Researcher: The starting design is an antibody Fv against a DUF2642 domain-containing protein from Paenibacillus albiflavus.

Target: MLKRHVTLQQAAVDGKKLHIICKDRRTVIGVAERYEDGYVKIRHNDRVTYILFTDIDKIYNIKQKPY

Starting design: VH: QVQLPESGPRLVKPSETLSLTCSVSGESISSGSYEWTWIRQHPGKGLEWIGNIYYNGNTEYSPSLKTRLTISIDTSKNQFYLRLNSATAADTAVYYCARDNLDDDGYEVPQYGMDVWGQGTTVTVSS VL: DIVMTQSPLSLPVTPGEPASISCRSSQSHPYPNVGLPPDWYLQKPGQSPQLLIYLIEYRYSGVPDRFSGSGSGTYFTLKISRVEAEDVGVYYCMQGLEDPYTFGQGTKVEIK

This is the structural model for those sequences.
């Protein structure tokens, strides 16, 4: 649990693209922009989703499109 | 029906340039959803990634080949290319091109993976 | 470089029996607790590789449901619930996240 908080914080600092699977099987994909107050902010194109940490089942780092 | 036939010389002399073409049919190479990839397989061995190119010309190269390697793309011909300079016998392999899917539209499961492959072309480097 | 290590390298099977192939990745920096989701490919004799499973567990379109993927962290598994004769070939796991992209050594599945 503590290690996952640190990992999400670092992913947000580094702007990593994540594939997050929630405990209710909802999936969210996008770039981690911010992690605070137990929420991770995920951006995918123009859409922003906030995911409560305790709702997360699995987290994967996935490839970003090149520029 | 997307197809990726490879073409080019089957025999290359040592020190010469290995040049291959991948011709993309059934879709446009100019998609932002895909990368275009070269893979090779040495005789009796496993798969080795060579490099890839995005339709805007952006490339990634295997570090072991980078100093000899050029991958390029011609969107008007719907083709991408492999050039490997200073060929040696160690470059003898079957060469594949592949489409690497990076489609991640929406919040559903992304569409990832090398989902279309060419048939492969054998290149022998020998005097 | 991320090393993908497969086990076993040779897997003789009896048709109708289950089969299991493991793939272990070296740990990626800087995220030791975030999974490196492998893809799985099958190369049938005389053919090009074909995508079976991507991002650990998702079956590619048209892949039979007897194939499944699982795992987390650095340890991943491909399972075939009931092997059929058409399933013979060499199976590769692959990571396409960190440059250079790397394949496992391959697992040759054959009917005994």

How does it sit?

Modeller: Every structure and outcome here is computed, and no binding has been measured. With each chain numbered sequentially, light CDR1 lies against the target's helix around Thr7 and its strand at Ile59 through Asn61. Heavy CDR3 reaches target His19, Ile29 and His44. Acidic side chains meet several lysines: heavy Glu35 and Glu60 pair with target Lys63, heavy Asp104 with Lys17 and Lys65, and light Glu57 with Lys58.

Researcher: What happens with heavy Asp103 to Asn together with light Gly35 to Glu?

Modeller: Heavy Asp103 has no consistent target contact, and light Gly35 only grazes target Ile59, Tyr60 and Asn61. The mutant ranks far higher and becomes the parent, the design on which further mutations are made. Light Glu35 forms backbone-to-backbone hydrogen bonds with target Ile59 and Asn61 and rests against Tyr60, while light His29 gains a hydrogen bond to Asn61. Heavy Asn103 stays out of steady contact. Pairing with the strand plausibly anchors the light loop, but neither mutation can be credited alone.

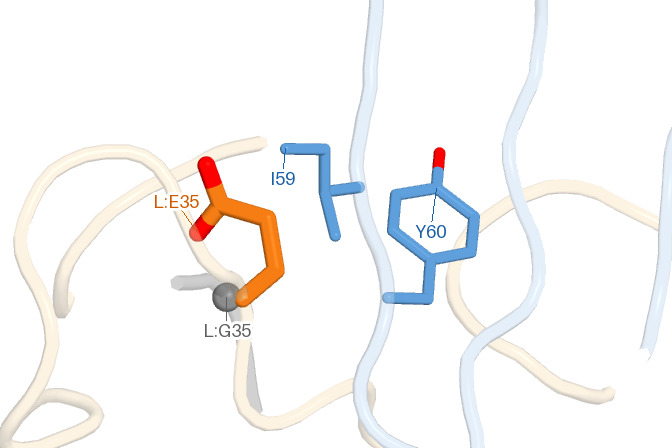
Light Gly35 to Glu, with the old residue in gray, the new side chain in orange, and target Ile59 and Tyr60 in blue. Only one of the repeated predictions is pictured each time, with dashes for its possible hydrogen bonds; the text counts only contacts that most of the models share.

Researcher: And heavy Glu35 to Phe with heavy Tyr107 to Arg?

Modeller: Heavy Glu35 pairs with target Lys63 and touches Pro66. Heavy Tyr107 lies against target Val28, Arg47 and Thr49, with hydrogen bonds to Thr27 and Thr49. This mutant comes out far behind the parent, and the prediction cannot place it reliably. Losing a salt bridge and bringing positive charge near target Arg47 could both contribute.

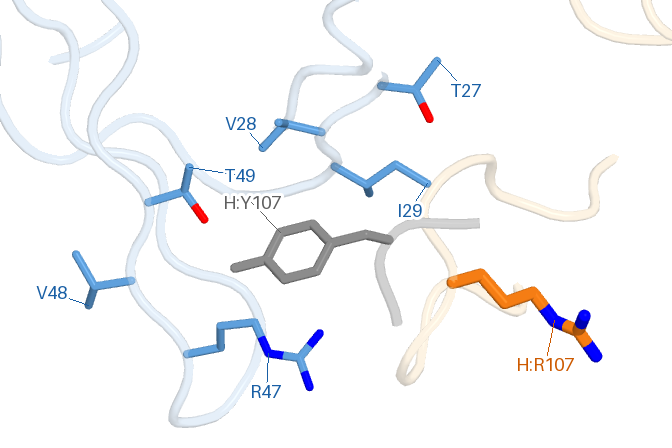
Heavy Tyr107 to Arg, overlaid on the parent's pose near target Thr27, Val28, Arg47 and Thr49.

Researcher: What about light His29 to Asn?

Modeller: The histidine leans on target Asn61 and hydrogen-bonds to it. The calculation strongly disfavors the swap. Asparagine keeps the hydrogen bond but loses the packing, and light Glu35 loses its backbone bond to target Asn61. The ring may help hold the loop against the strand.

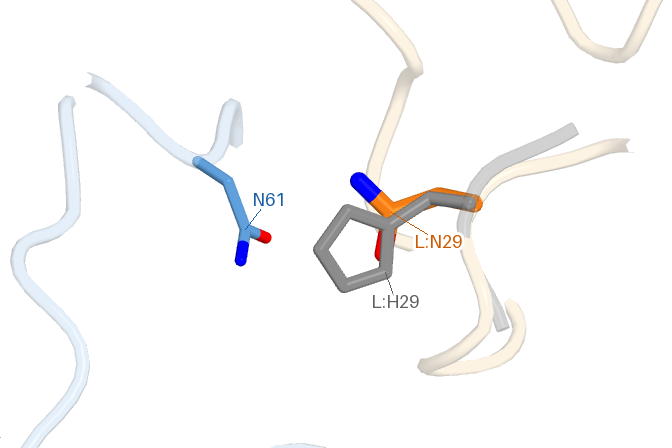
Light His29 to Asn beside target Asn61.

Researcher: How does light Val34 to Trp fare?

Modeller: The valine nestles against target Ile59 and Asn61. Tryptophan ranks far worse. It reaches target Thr7, Ala11 and Leu18 while still touching Asn61, but both backbone bonds from light Glu35 to the strand disappear. Its bulk probably displaces the loop, at a cost the added packing does not repay.

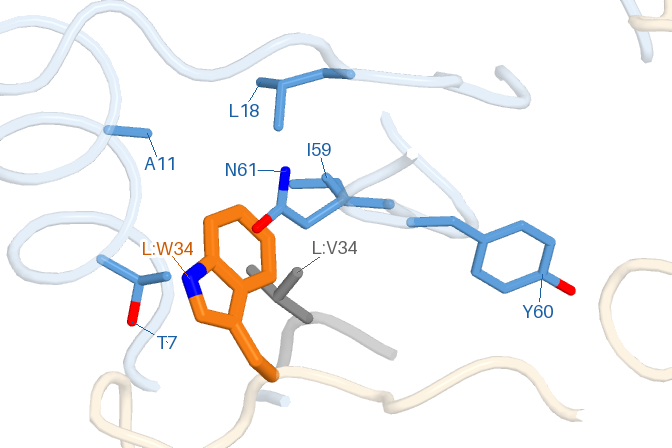
Light Val34 to Trp among target Thr7, Ala11, Leu18, Ile59 and Asn61.

Researcher: And light Asn33 to Ser?

Modeller: This asparagine only brushes target Lys3, Arg4 and Ile59. The mutant ranks lower than the parent. Serine remains at the fringe, near target Arg4 and Ile59, while heavy Asp104 loses packing and a hydrogen bond with target His44. The local contacts do not explain the result.

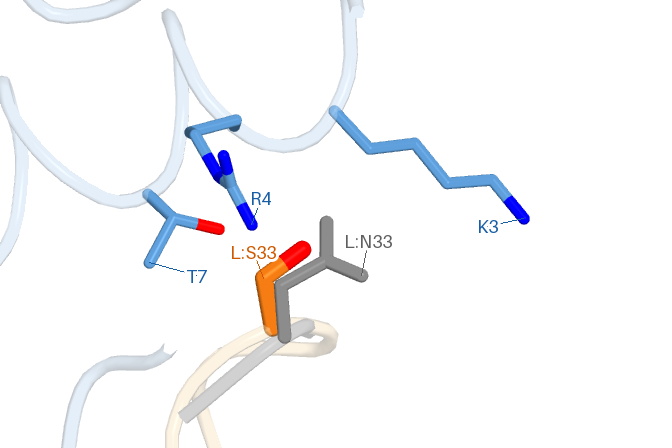
Light Asn33 to Ser near target Lys3, Arg4 and Thr7.

Researcher: What does heavy Asn58 to Met do?

Modeller: In the parent, heavy Asn58 has only faint contact with target Pro66 and Tyr67. Methionine comes out behind in the prediction. It does settle against both residues, and the heavy Gly32 backbone gains a hydrogen bond to target Lys65, so the contacts offer no clear reason.

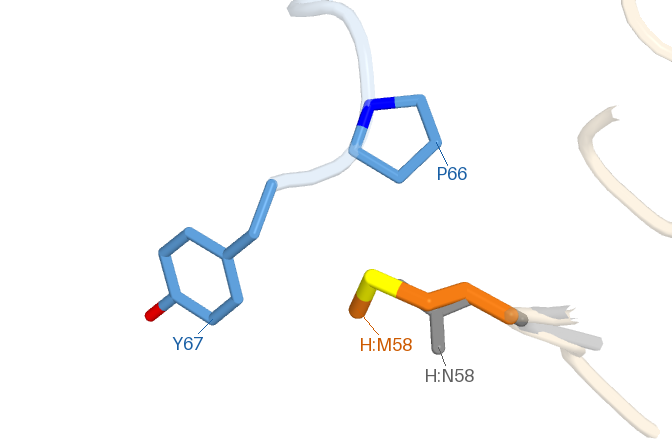
Heavy Asn58 to Met beside target Pro66 and Tyr67.

Researcher: What about heavy Tyr112 to Leu plus light Pro32 to Arg?

Modeller: The tyrosine rests on target Ile62, and the proline's backbone hydrogen-bonds to target Thr7. The pair ranks far lower, with no trustworthy arrangement of the complex. Arginine might loosen the loop or be repelled by target Lys3, but its effect cannot be separated from the leucine's.

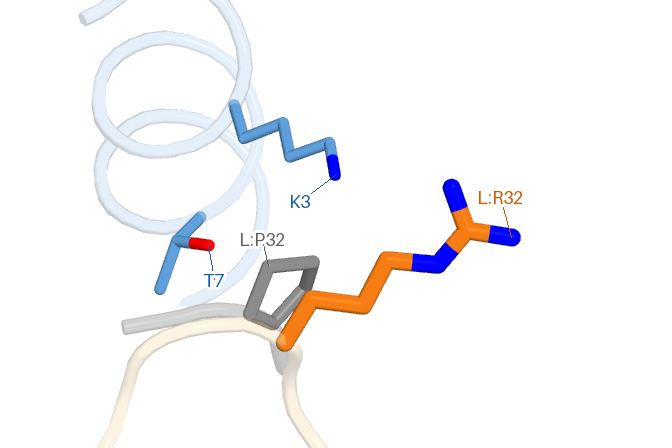
Light Pro32 to Arg near target Lys3 and Thr7.

Researcher: And heavy Asp104 to Glu with light Tyr31 to Asp?

Modeller: Heavy Asp104 pairs with target Lys17, touches Ile29 and hydrogen-bonds to His44. Light Tyr31 covers target Gln10, Ala11 and Lys16 and hydrogen-bonds to Asp14. The mutant is heavily disfavored by the calculation, and its placement is uncertain. The longer heavy-chain acid may fit poorly, or light Asp31 may suffer from lacking a ring and facing another acid.

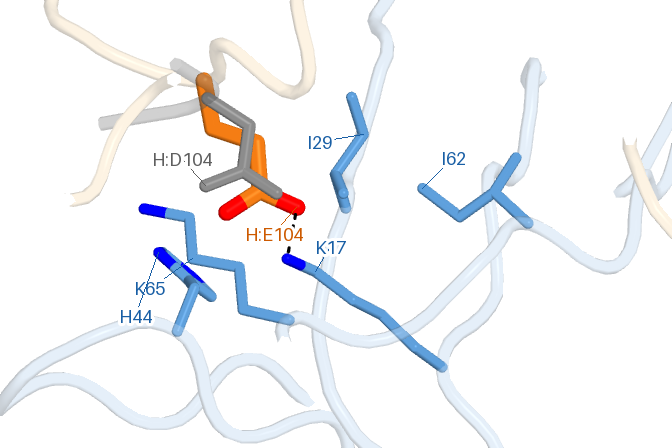
Heavy Asp104 to Glu among target Lys17, Ile29, His44 and Lys65.

Researcher: How about heavy Glu35 to Ser?

Modeller: That glutamate meets target Lys63 and Pro66. Serine ranks far worse, and no dependable pose emerges. Like phenylalanine earlier, it cannot form the salt bridge, which suggests that this charge matters even with heavy Glu60 still present.

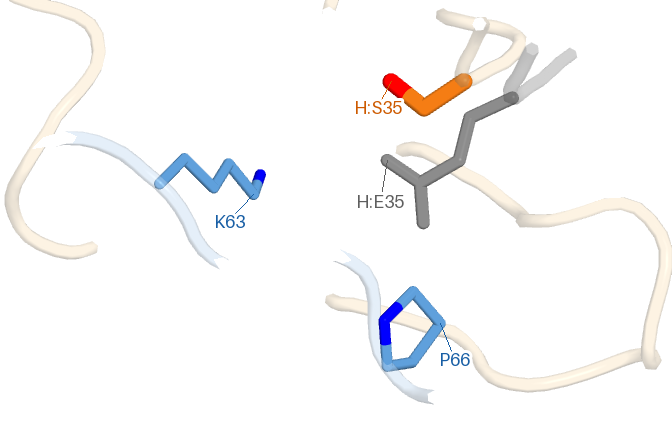
Heavy Glu35 to Ser beside target Lys63 and Pro66.

Researcher: What about heavy Tyr112 to Leu by itself?

Modeller: The parent's ring lies against target Ile62. Leucine comes out far behind, with a pose too uncertain to read. A smaller, branched side chain probably cannot replace that broad surface. This mutation alone could account for the earlier pair's result, leaving light Arg32 unjudged.

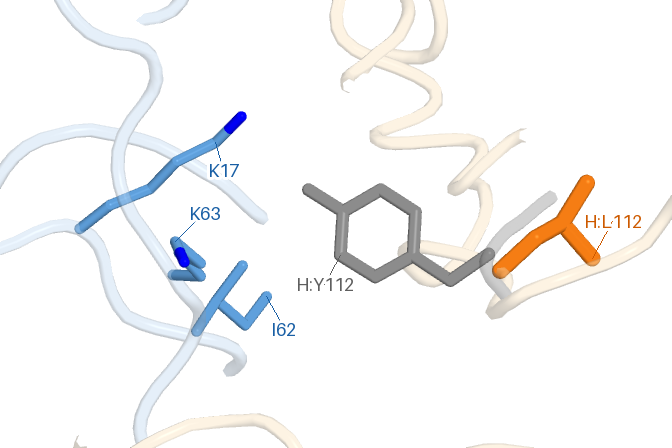
Heavy Tyr112 to Leu near target Lys17, Ile62 and Lys63.

Researcher: And heavy Asp105 to Glu combined with light Tyr31 to Asp?

Modeller: Heavy Asp105 skims target His44, Asn45 and Lys65, while light Tyr31 lies along the helix and bonds to target Asp14. The combination ranks far below the parent. Heavy Glu105 gains a salt bridge to target Lys65, but light Asp31 trades all the tyrosine's contacts for a hydrogen bond to target Thr7. Light Pro32 loses its own bond there, and heavy Asp104 loses one to target His44. The missing ring is the likelier cause, though that mutation is not isolated.

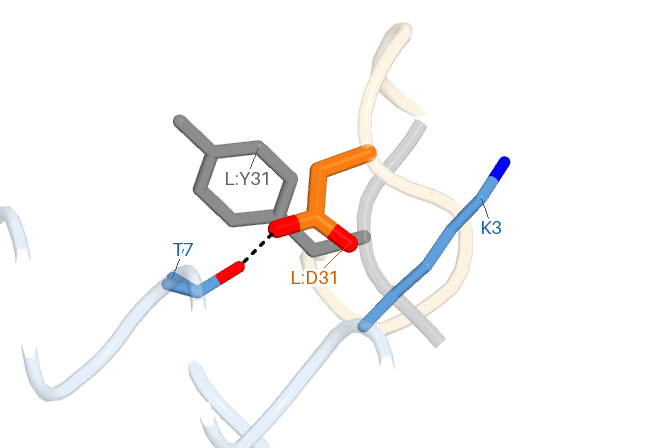
Light Tyr31 to Asp near target Lys3 and Thr7, with the parent overlaid on the mutant's pose.

Researcher: What comes of heavy Asp104 to Leu and heavy Tyr107 to Met?

Modeller: The aspartate engages target Lys17, Ile29 and His44, and the tyrosine target Thr27, Val28, Arg47 and Thr49. The calculation puts this mutant far behind and finds no convincing placement. Both replacements remove polar groups, so lost charge pairing and hydrogen bonding may be responsible, in unknown shares.

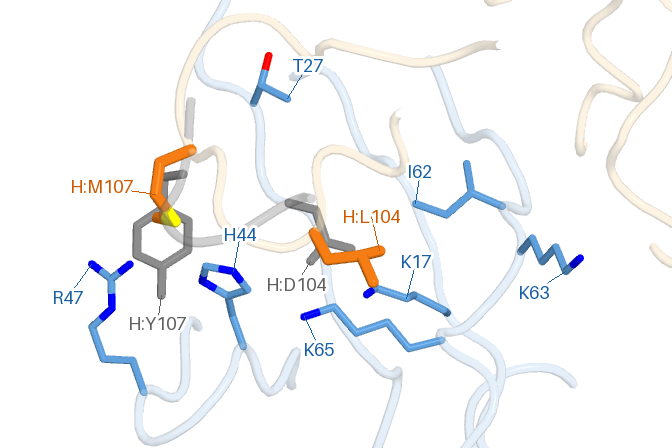
Heavy Asp104 to Leu and heavy Tyr107 to Met near target Lys17, Thr27, His44 and Arg47.

Researcher: And heavy Leu102 to Trp?

Modeller: The leucine lies against target Lys65. With tryptophan the design ranks much lower, and its contacts cannot be assigned reliably. Leucine suits the hydrocarbon stem of a lysine, whereas the large indole may crowd the site.

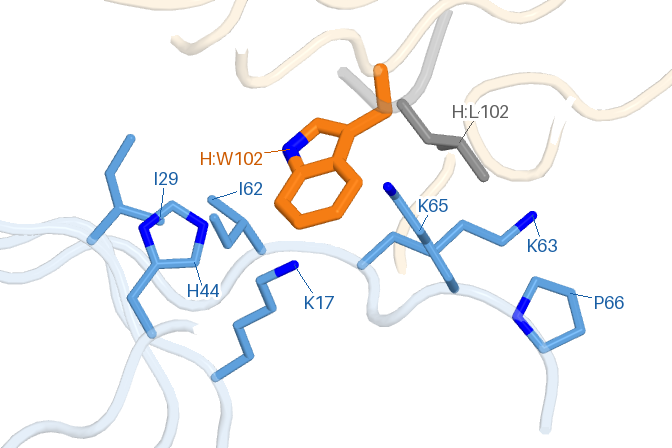
Heavy Leu102 to Trp, overlaid on the parent's pose near target Lys17, Lys63, Lys65 and Pro66.

Researcher: What about heavy Ser33 to Asp?

Modeller: The serine scarcely reaches target Lys65. Aspartate comes out ahead, and this mutant becomes the parent. Heavy Asp33 forms a salt bridge with that lysine, and heavy Asn58 gains a hydrogen bond to the backbone of target Pro66. A short acid seems to turn a marginal contact into a charge pair with little added bulk.

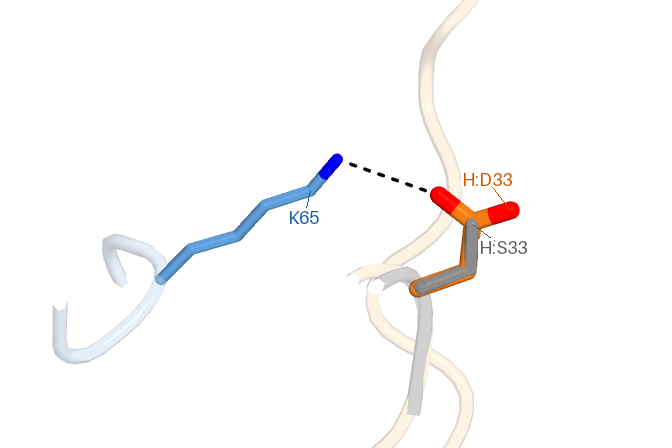
Heavy Ser33 to Asp beside target Lys65.

Researcher: How does light Asn33 to Val compare?

Modeller: In the new parent, the asparagine just grazes target Lys3 and Ile59. Valine ranks worse. It makes only glancing contact with target Thr7 and Asn61. Heavy Tyr107 gains contacts, but heavy Asp104 and Asp105 lose hydrogen bonds to target His44 and Asn45, respectively. Serine here also weakens the His44 contact, so asparagine may indirectly influence how the Fv sits.

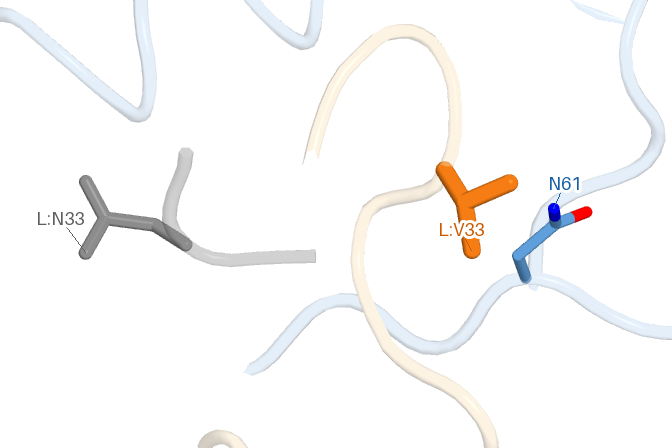
Light Asn33 to Val near target Asn61, with the parent overlaid on the mutant's pose.

Researcher: Which design ranks highest overall?

Modeller: The one carrying heavy Ser33 to Asp, heavy Asp103 to Asn and light Gly35 to Glu. It ranks far above the start, and its interface is predicted with confidence.

Final design: VH: QVQLPESGPRLVKPSETLSLTCSVSGESISSGDYEWTWIRQHPGKGLEWIGNIYYNGNTEYSPSLKTRLTISIDTSKNQFYLRLNSATAADTAVYYCARDNLNDDGYEVPQYGMDVWGQGTTVTVSS VL: DIVMTQSPLSLPVTPGEPASISCRSSQSHPYPNVELPPDWYLQKPGQSPQLLIYLIEYRYSGVPDRFSGSGSGTYFTLKISRVEAEDVGVYYCMQGLEDPYTFGQGTKVEIK

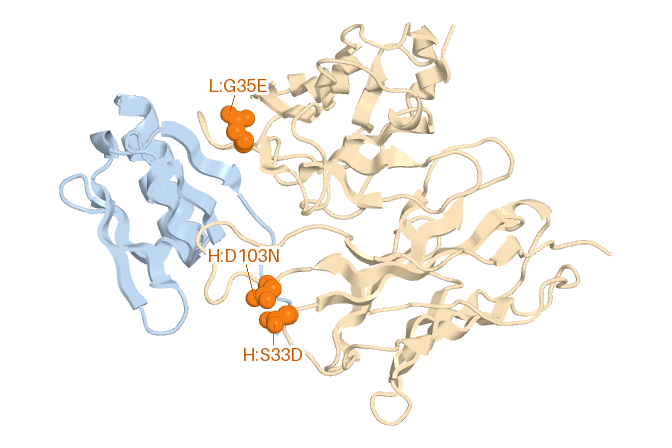
The final complex, with the target in pale blue, the binder in pale orange and the side chains that differ from the start as orange spheres.

Researcher: So what does this target want from a binder?

Modeller: The predictions favor acids facing its lysines: heavy Asp33 at target Lys65, heavy Glu35 and Glu60 at Lys63, heavy Asp104 at Lys17, and light Glu57 at Lys58, though heavy Glu60 and light Glu57 are never varied. They also favor backbone pairing between light Glu35 and target Ile59 and Asn61, supported by light His29 and a compact light Val34. Tyrosine is preferred at heavy 112, against target Ile62, and probably at light 31, against the helix.

They argue against tryptophan at light 34 or heavy 102, removing the charge at heavy 35, and assuming that faintly contacting residues such as light Asn33 and heavy Asn58 are free to change. Extra contact appears to be a poor trade when it disturbs the strand pairing.